# Side-chain swaps in a minibinder for a DUF6894 family protein

The target was a DUF6894 family protein from an unclassified Methylobacterium.

Target sequence: MTRFFIDTFDSIDVIDNVGQDLLNEDAVREIVRKTLVGMLRDEHKGRPAAQYRAEVRDEAGNRVLTGSVLIVIDKAPERKAAAATE

Starting binder sequence: SAAEARRIAFLPGEPSALQVRRLVRAMRALYPDDDAEVLRVPFRYGRRDPRTGRWRPARGVIEVRRN

Structure prediction before any mutation:
Amino acid sequence: MTRFFIDTFDSIDVIDNVGQDLLNEDAVREIVRKTLVGMLRDEHKGRPAAQYRAEVRDEAGNRVLTGSVLIVIDKAPERKAAAATE
Amino acid sequence: SAAEARRIAFLPGEPSALQVRRLVRAMRALYPDDDAEVLRVPFRYGRRDPRTGRWRPARGVIEVRRN
């Protein structure tokens, strides 16, 4: 068990000063995945693009793992003229 | 409301990152005029003592910065 701190970043940055005891890096990766997915579900409000980031620190303050999710939902480009492909 | 603020002030266990972000959104909704600066919100939570296994009170401060 080692203690890790997970900072999260979007339109606001929230710095984790509590931490969690986790078994290993695989456990950390799973928490980061769940956190990023949850941020996407909770915080995405139909913006055409958004990025959600997480950074993991150990007790010494070293950054040991990062993760991000980018979502882009935009209009399809008009391709009628481009279908003639020069 | 004050009831939501009291609920925010005490978490019975160690908060997850998502619980913290939800807390921050609730606090911003209560104090919209404070959005121009770093928001620091003290809160209390439960932390498990790894040596004894007992729940102990702990204190934290939510630090929030605008991008």

Every structure and effect on binding described here is a prediction model's estimate, plausible perhaps, but never measured.

## R21→G

Swapping R21→G in the binder's second helix put the mutant behind the starting design in the prediction. Neither could be placed reliably on the target, so contacts offered no explanation, although glycine generally destabilizes helices. The starting sequence remained the working design.

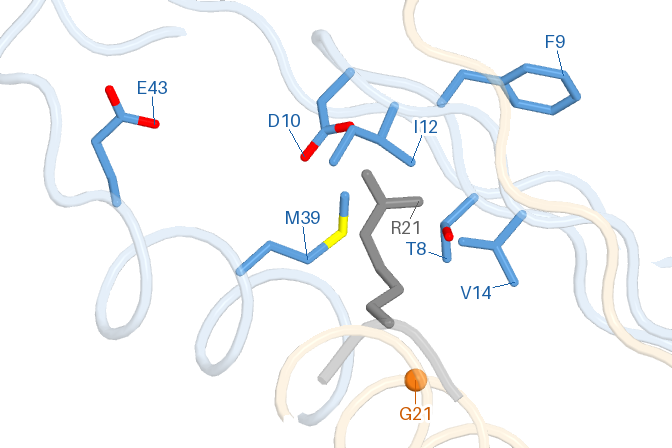
Binder swap R21→G, with the old side chain in gray, the new residue in orange, and target residues including T8, I12, M39 and E43 in blue. The close-ups each come from a single predicted structure, whose polar contacts are dashed; the text follows the consensus of the predictions, so the two can differ.

## Y45→W + E63→M

The double mutant Y45→W + E63→M was expected to be a weaker binder. It enlarged an aromatic ring on the binder's second strand and removed a charge from the third. With the binding arrangement still uncertain, neither swap could be singled out, and both were dropped.

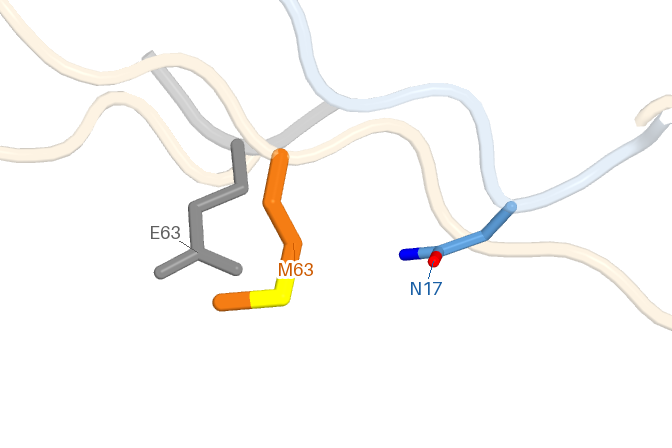
Binder swap E63→M near target N17.

## F43→V

With F43→V, on the binder's second strand, the mutant came out ahead in the prediction and became the working design. The complex now had a well-defined arrangement, in which binder V43 only grazed target V18. So light a contact hardly explained the gain. Valine favors strands, and its smaller size may have let the two chains settle together.

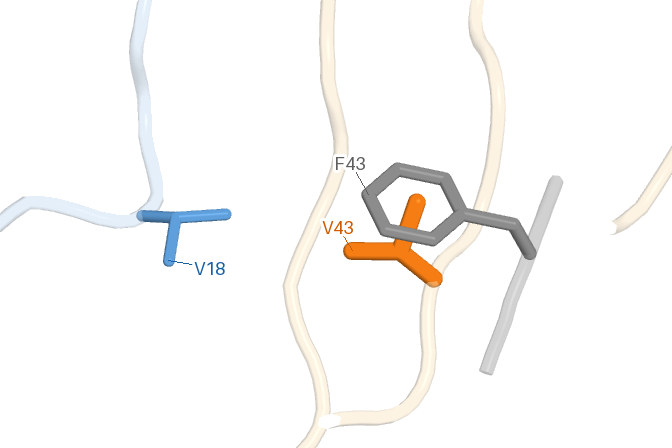
Binder swap F43→V beside target V18.

## R65→E

Reversing a third-strand charge with R65→E gave a weaker predicted binder, which was set aside. Binder R65 had formed a backbone hydrogen bond with target D13 and rested against target I15, whereas the mutant had no dependable placement. Glutamate can make the same backbone bond, so repulsion from the acidic D13 was a likelier cause.

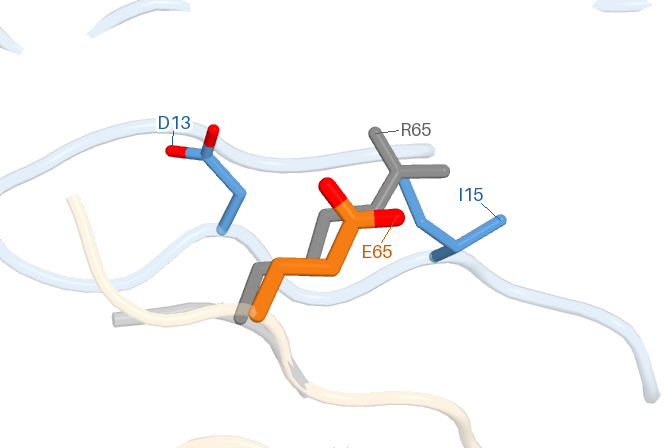
Binder swap R65→E with target D13 and I15.

## R22→V

The second-helix swap R22→V left the prediction essentially level and was not adopted. Binder R22 had formed a salt bridge with target D42, while valine made no lasting contact. That ion pair apparently contributed little, as is common when water competes for the charges.

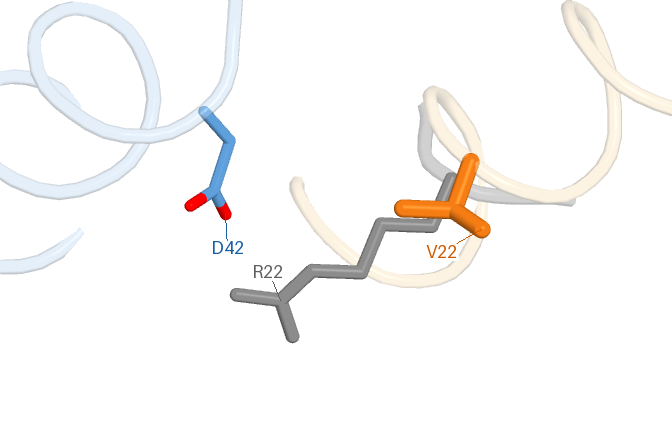
Binder swap R22→V near target D42.

## L18→Y + N67→Y

The L18→Y + N67→Y mutant fell far behind in the prediction. In the working design, binder L18 lay against T35, G38 and M39 on the target's helix, and the binder's terminal N67 hydrogen-bonded to target D10, S11 and D13. With both tyrosines present, the binder no longer docked convincingly. Crowding at either site was possible, and neither swap was kept.

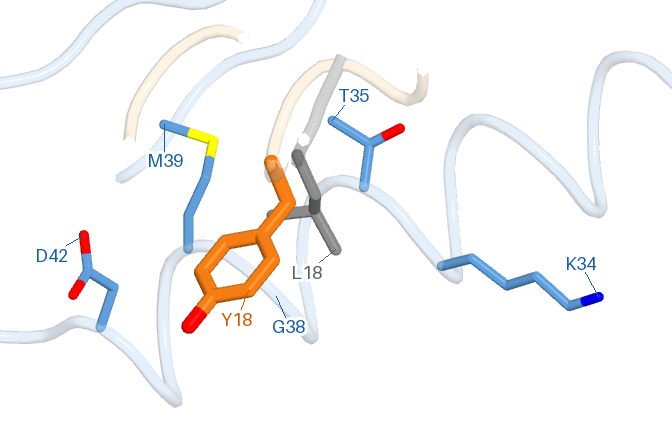
Binder swap L18→Y among target K34, T35, G38, M39 and D42.

## L18→D

On its own, L18→D was expected to make a much weaker binder. Leucine had covered target T35, G38 and M39, where the glycine leaves room for a neighbor's side chain. The aspartate mutant lost its defined position, probably because burying a charge on this largely nonpolar patch was costly.

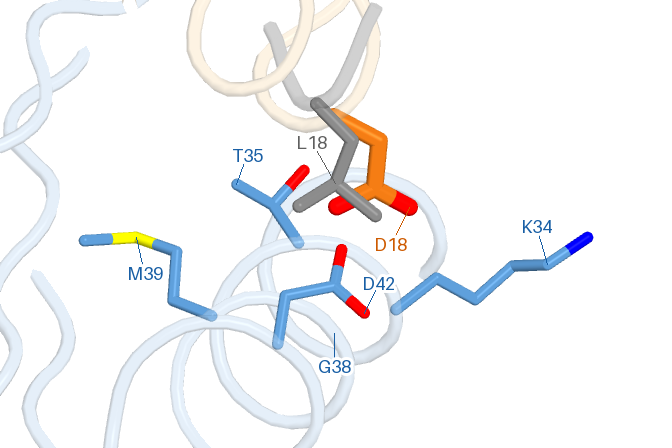
Binder swap L18→D, laid onto the earlier design's pose, with target T35, G38, M39 and D42.

## L18→I

The prediction for L18→I was about even with the working design. Isoleucine covered the same target residues as leucine: T35, G38 and M39. This suggested that the patch needed an aliphatic group of roughly this size, wherever it branched. Leucine stayed.

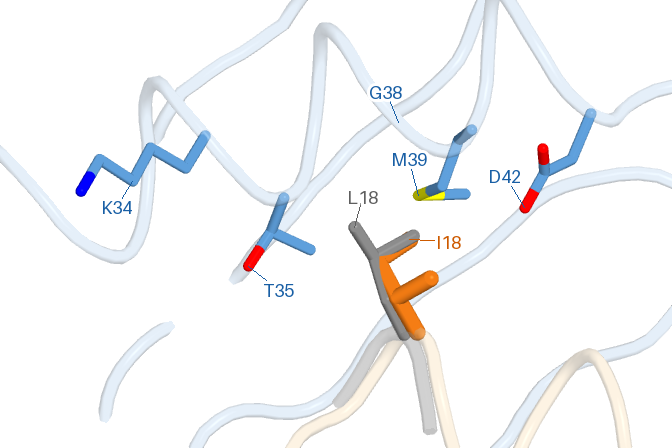
Binder swap L18→I facing target T35, G38 and M39.

## R21→I + Y45→S

Together, R21→I + Y45→S came out behind in the prediction. Binder R21 had hydrogen-bonded to target T8 and the I12 backbone, lain against V14 and M39, and paired with E43. Binder Y45 had hydrogen-bonded to target R3 and covered V18. The mutant's placement was uncertain, and losing either set of contacts could have been responsible. Both swaps were discarded.

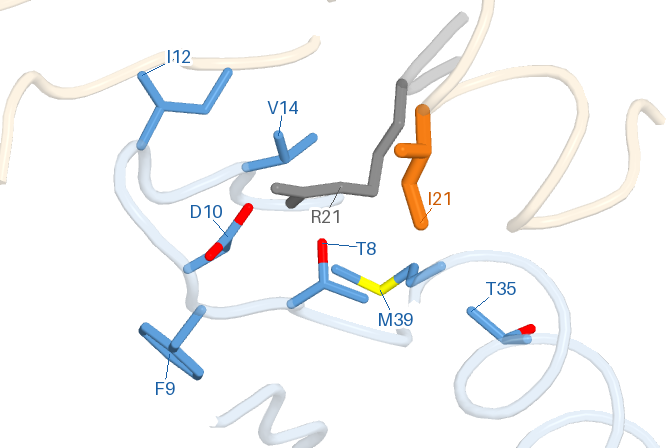
Binder swap R21→I near target T8, I12, V14 and M39.

## R25→W + V64→K

A large predicted loss followed R25→W + V64→K, so the working design stood. Binder R25, on the second helix, had leaned on target E43, and binder V64, on the third strand, on target I12. No trustworthy complex emerged for the mutant. The bulky indole, the new charge beside a hydrophobic residue, or both may have disrupted the fit.

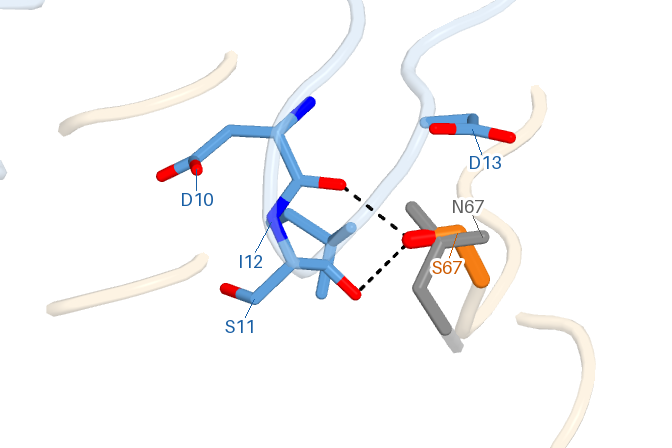
Binder swap R25→W, laid onto the earlier design's pose, with target I12, D42, E43 and K45.

## V24→A + V61→T

The V24→A + V61→T mutant came out far ahead in the prediction and became the working design. On the binder's second helix, V24 had touched target I12, while the smaller A24 met target V14. On the third strand, V61 had only brushed target I15, N17 and V18, but T61 formed a backbone-to-backbone hydrogen bond with N17.

Elsewhere, binder A17 gained contact with target I6, binder Y45 gained a hydrogen bond to the target V18 backbone, and binder I62 lost touch with V18. The binder seemed to have reseated itself and extended its strand pairing, though neither swap could be credited alone.

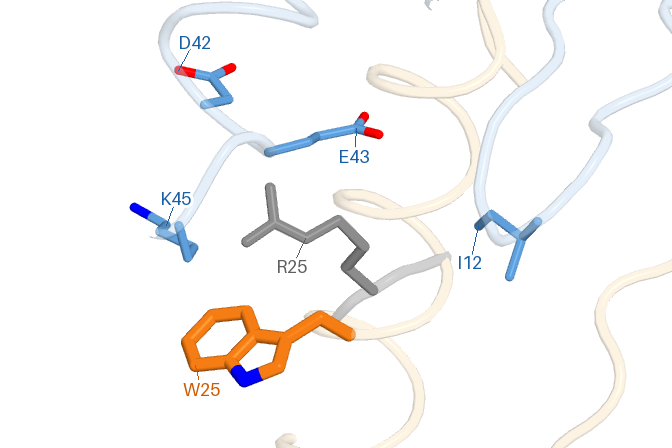
Binder swap R25→W.



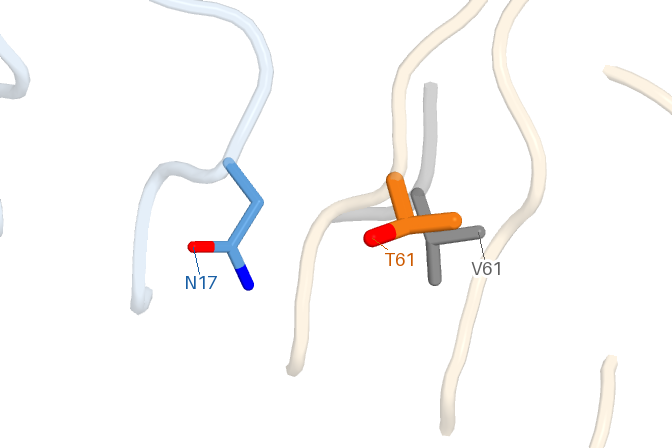
Binder swap V61→T beside target N17.

## Y45→T

The Y45→T mutant was expected to bind more weakly and was not retained. Tyrosine had lain across target V18 and hydrogen-bonded to both its backbone and target R3, whereas threonine scarcely reached V18. New contacts elsewhere, including a salt bridge from binder R21 to target D10, evidently did not compensate.

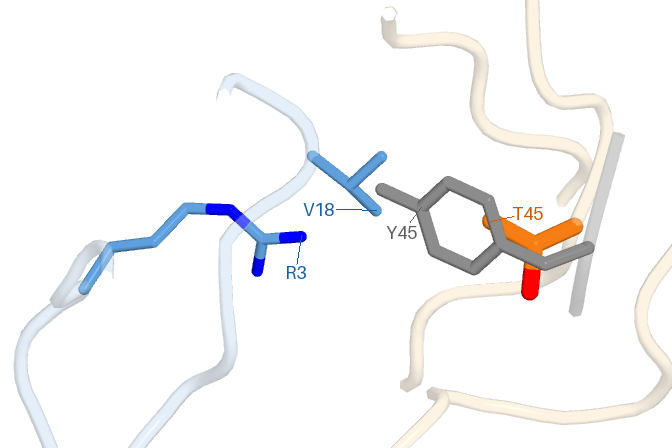
Binder swap Y45→T with target R3 and V18.

## P15→T

In the loop before the binder's second helix, P15→T came out behind in the prediction. Proline had sat against target V18, but threonine only skimmed V18, G19 and Q20. The ring probably supplied both a nonpolar surface and loop rigidity, and it was kept.

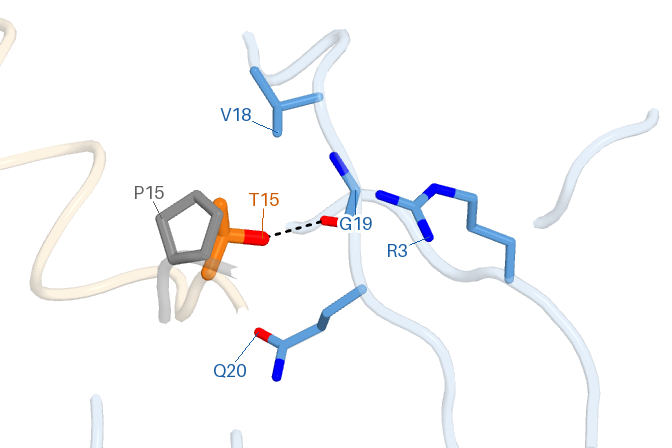
Binder swap P15→T near target R3, V18, G19 and Q20.

## S16→Y

Predicted binding dropped sharply with S16→Y, in the same loop. Serine had made only glancing contact with target Q20. Tyrosine settled against target V18, while binder P15 moved from V18 to target K34 and binder E14 lost its salt bridge to target R3. The large ring appeared to have won its contact by displacing the loop, and serine remained.

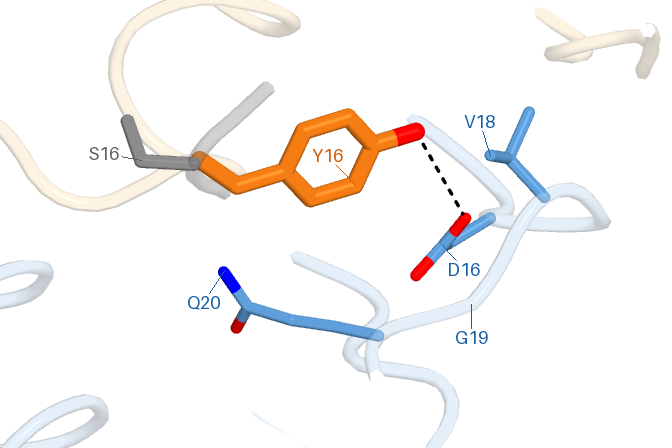
Binder swap S16→Y with target D16, V18, G19 and Q20.

## E14→P

The loop swap E14→P yielded a weaker expected binder and was dropped. Glutamate had paired with target R3, despite lying near the like-charged target D21. Proline held no steady contact, and binder Y45 also lost its bond to the target V18 backbone. The missing charge, an altered loop shape, or both seemed to outweigh any relief from repulsion.

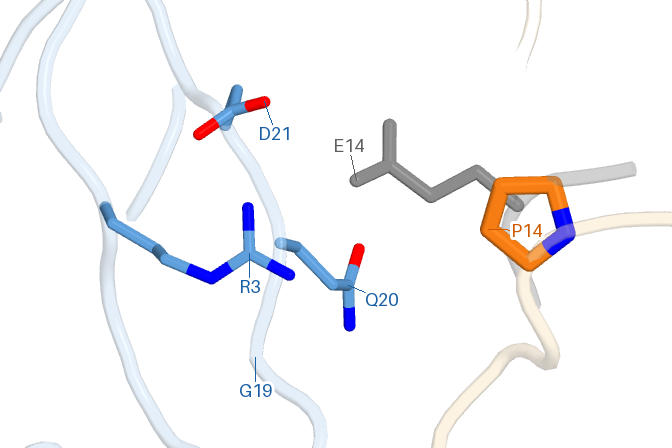
Binder swap E14→P near target R3, G19, Q20 and D21.

## S16→A + Y45→F

Removing two hydroxyls with S16→A + Y45→F left the mutant far behind in the prediction. Binder A16 still grazed target Q20, and binder F45 still covered target V18, but the tyrosine's hydrogen bonds were gone. Binder E14 also lost target R3, and binder P15 shifted from target V18 to K34 and T35. Because S16→Y had caused a similar shift, the loss could not be assigned to position 45 alone. Neither swap was carried forward.

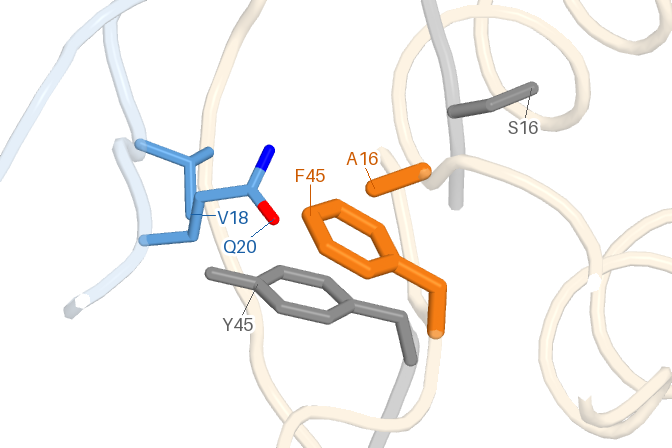
Binder swaps S16→A + Y45→F, with the old binder laid onto the new pose, beside target V18 and Q20.

## R21→H

The R21→H mutant was expected to be a stronger binder and became the working design. Histidine gave up arginine's salt bridge to target E43 but kept a hydrogen bond to T8 and packing against T8, V14 and M39. It added a hydrogen bond to target D10 and packing against I12, while binder R25 formed a salt bridge with D10. A compact, polar ring may have suited this mixed site better than a long, flexible chain.

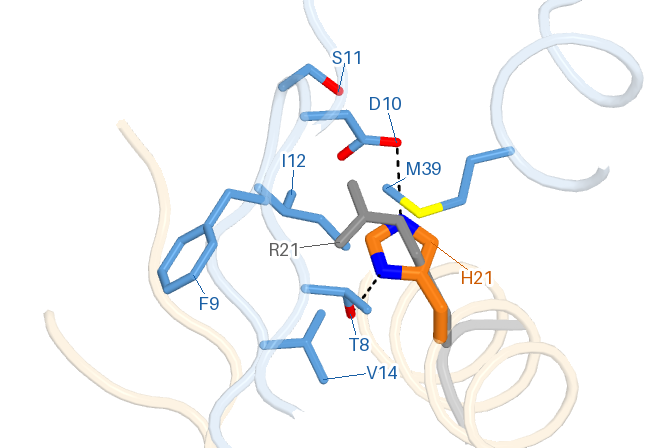
Binder swap R21→H among target T8, D10, I12, V14 and M39.

## What the predictions favored

The best design carried R21→H + V24→A + F43→V + V61→T. It finished far ahead of the start in the prediction, with a confidently modelled interface.

Final binder sequence: SAAEARRIAFLPGEPSALQVHRLARAMRALYPDDDAEVLRVPVRYGRRDPRTGRWRPARGTIEVRRN

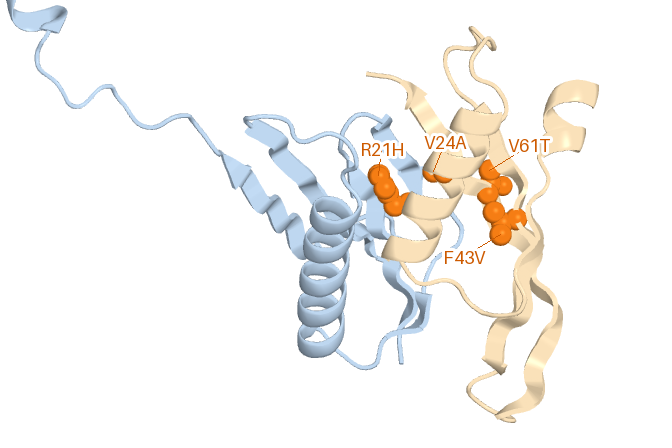
The final complex, with the target pale blue, the binder pale orange, and side chains that differ from the start as orange spheres.

The predictions favored a binder strand paired with the target's, through backbone bonds from binder T61, E63 and R65 to target N17, I15 and D13. Valine was preferred to phenylalanine at binder position 43, and A24 and T61 were favored as a pair.

On the binder's helix, position 18 called for leucine or isoleucine against target T35 and G38, and position 21 did best with histidine, which both packed and hydrogen-bonded. Around target R3 and V18, the preferred binder residues were an acidic E14, a rigid P15, a small S16, and Y45 with its ring and hydroxyl. Binder positions 22 and 67 were more forgiving, accepting valine and serine respectively.

The changes to avoid in the binder, by these predictions, were acidic residues at 18 or 65, glycine at 21, bulk at 16, a short side chain at 45, and loop swaps that broke the contacts with target R3 and V18.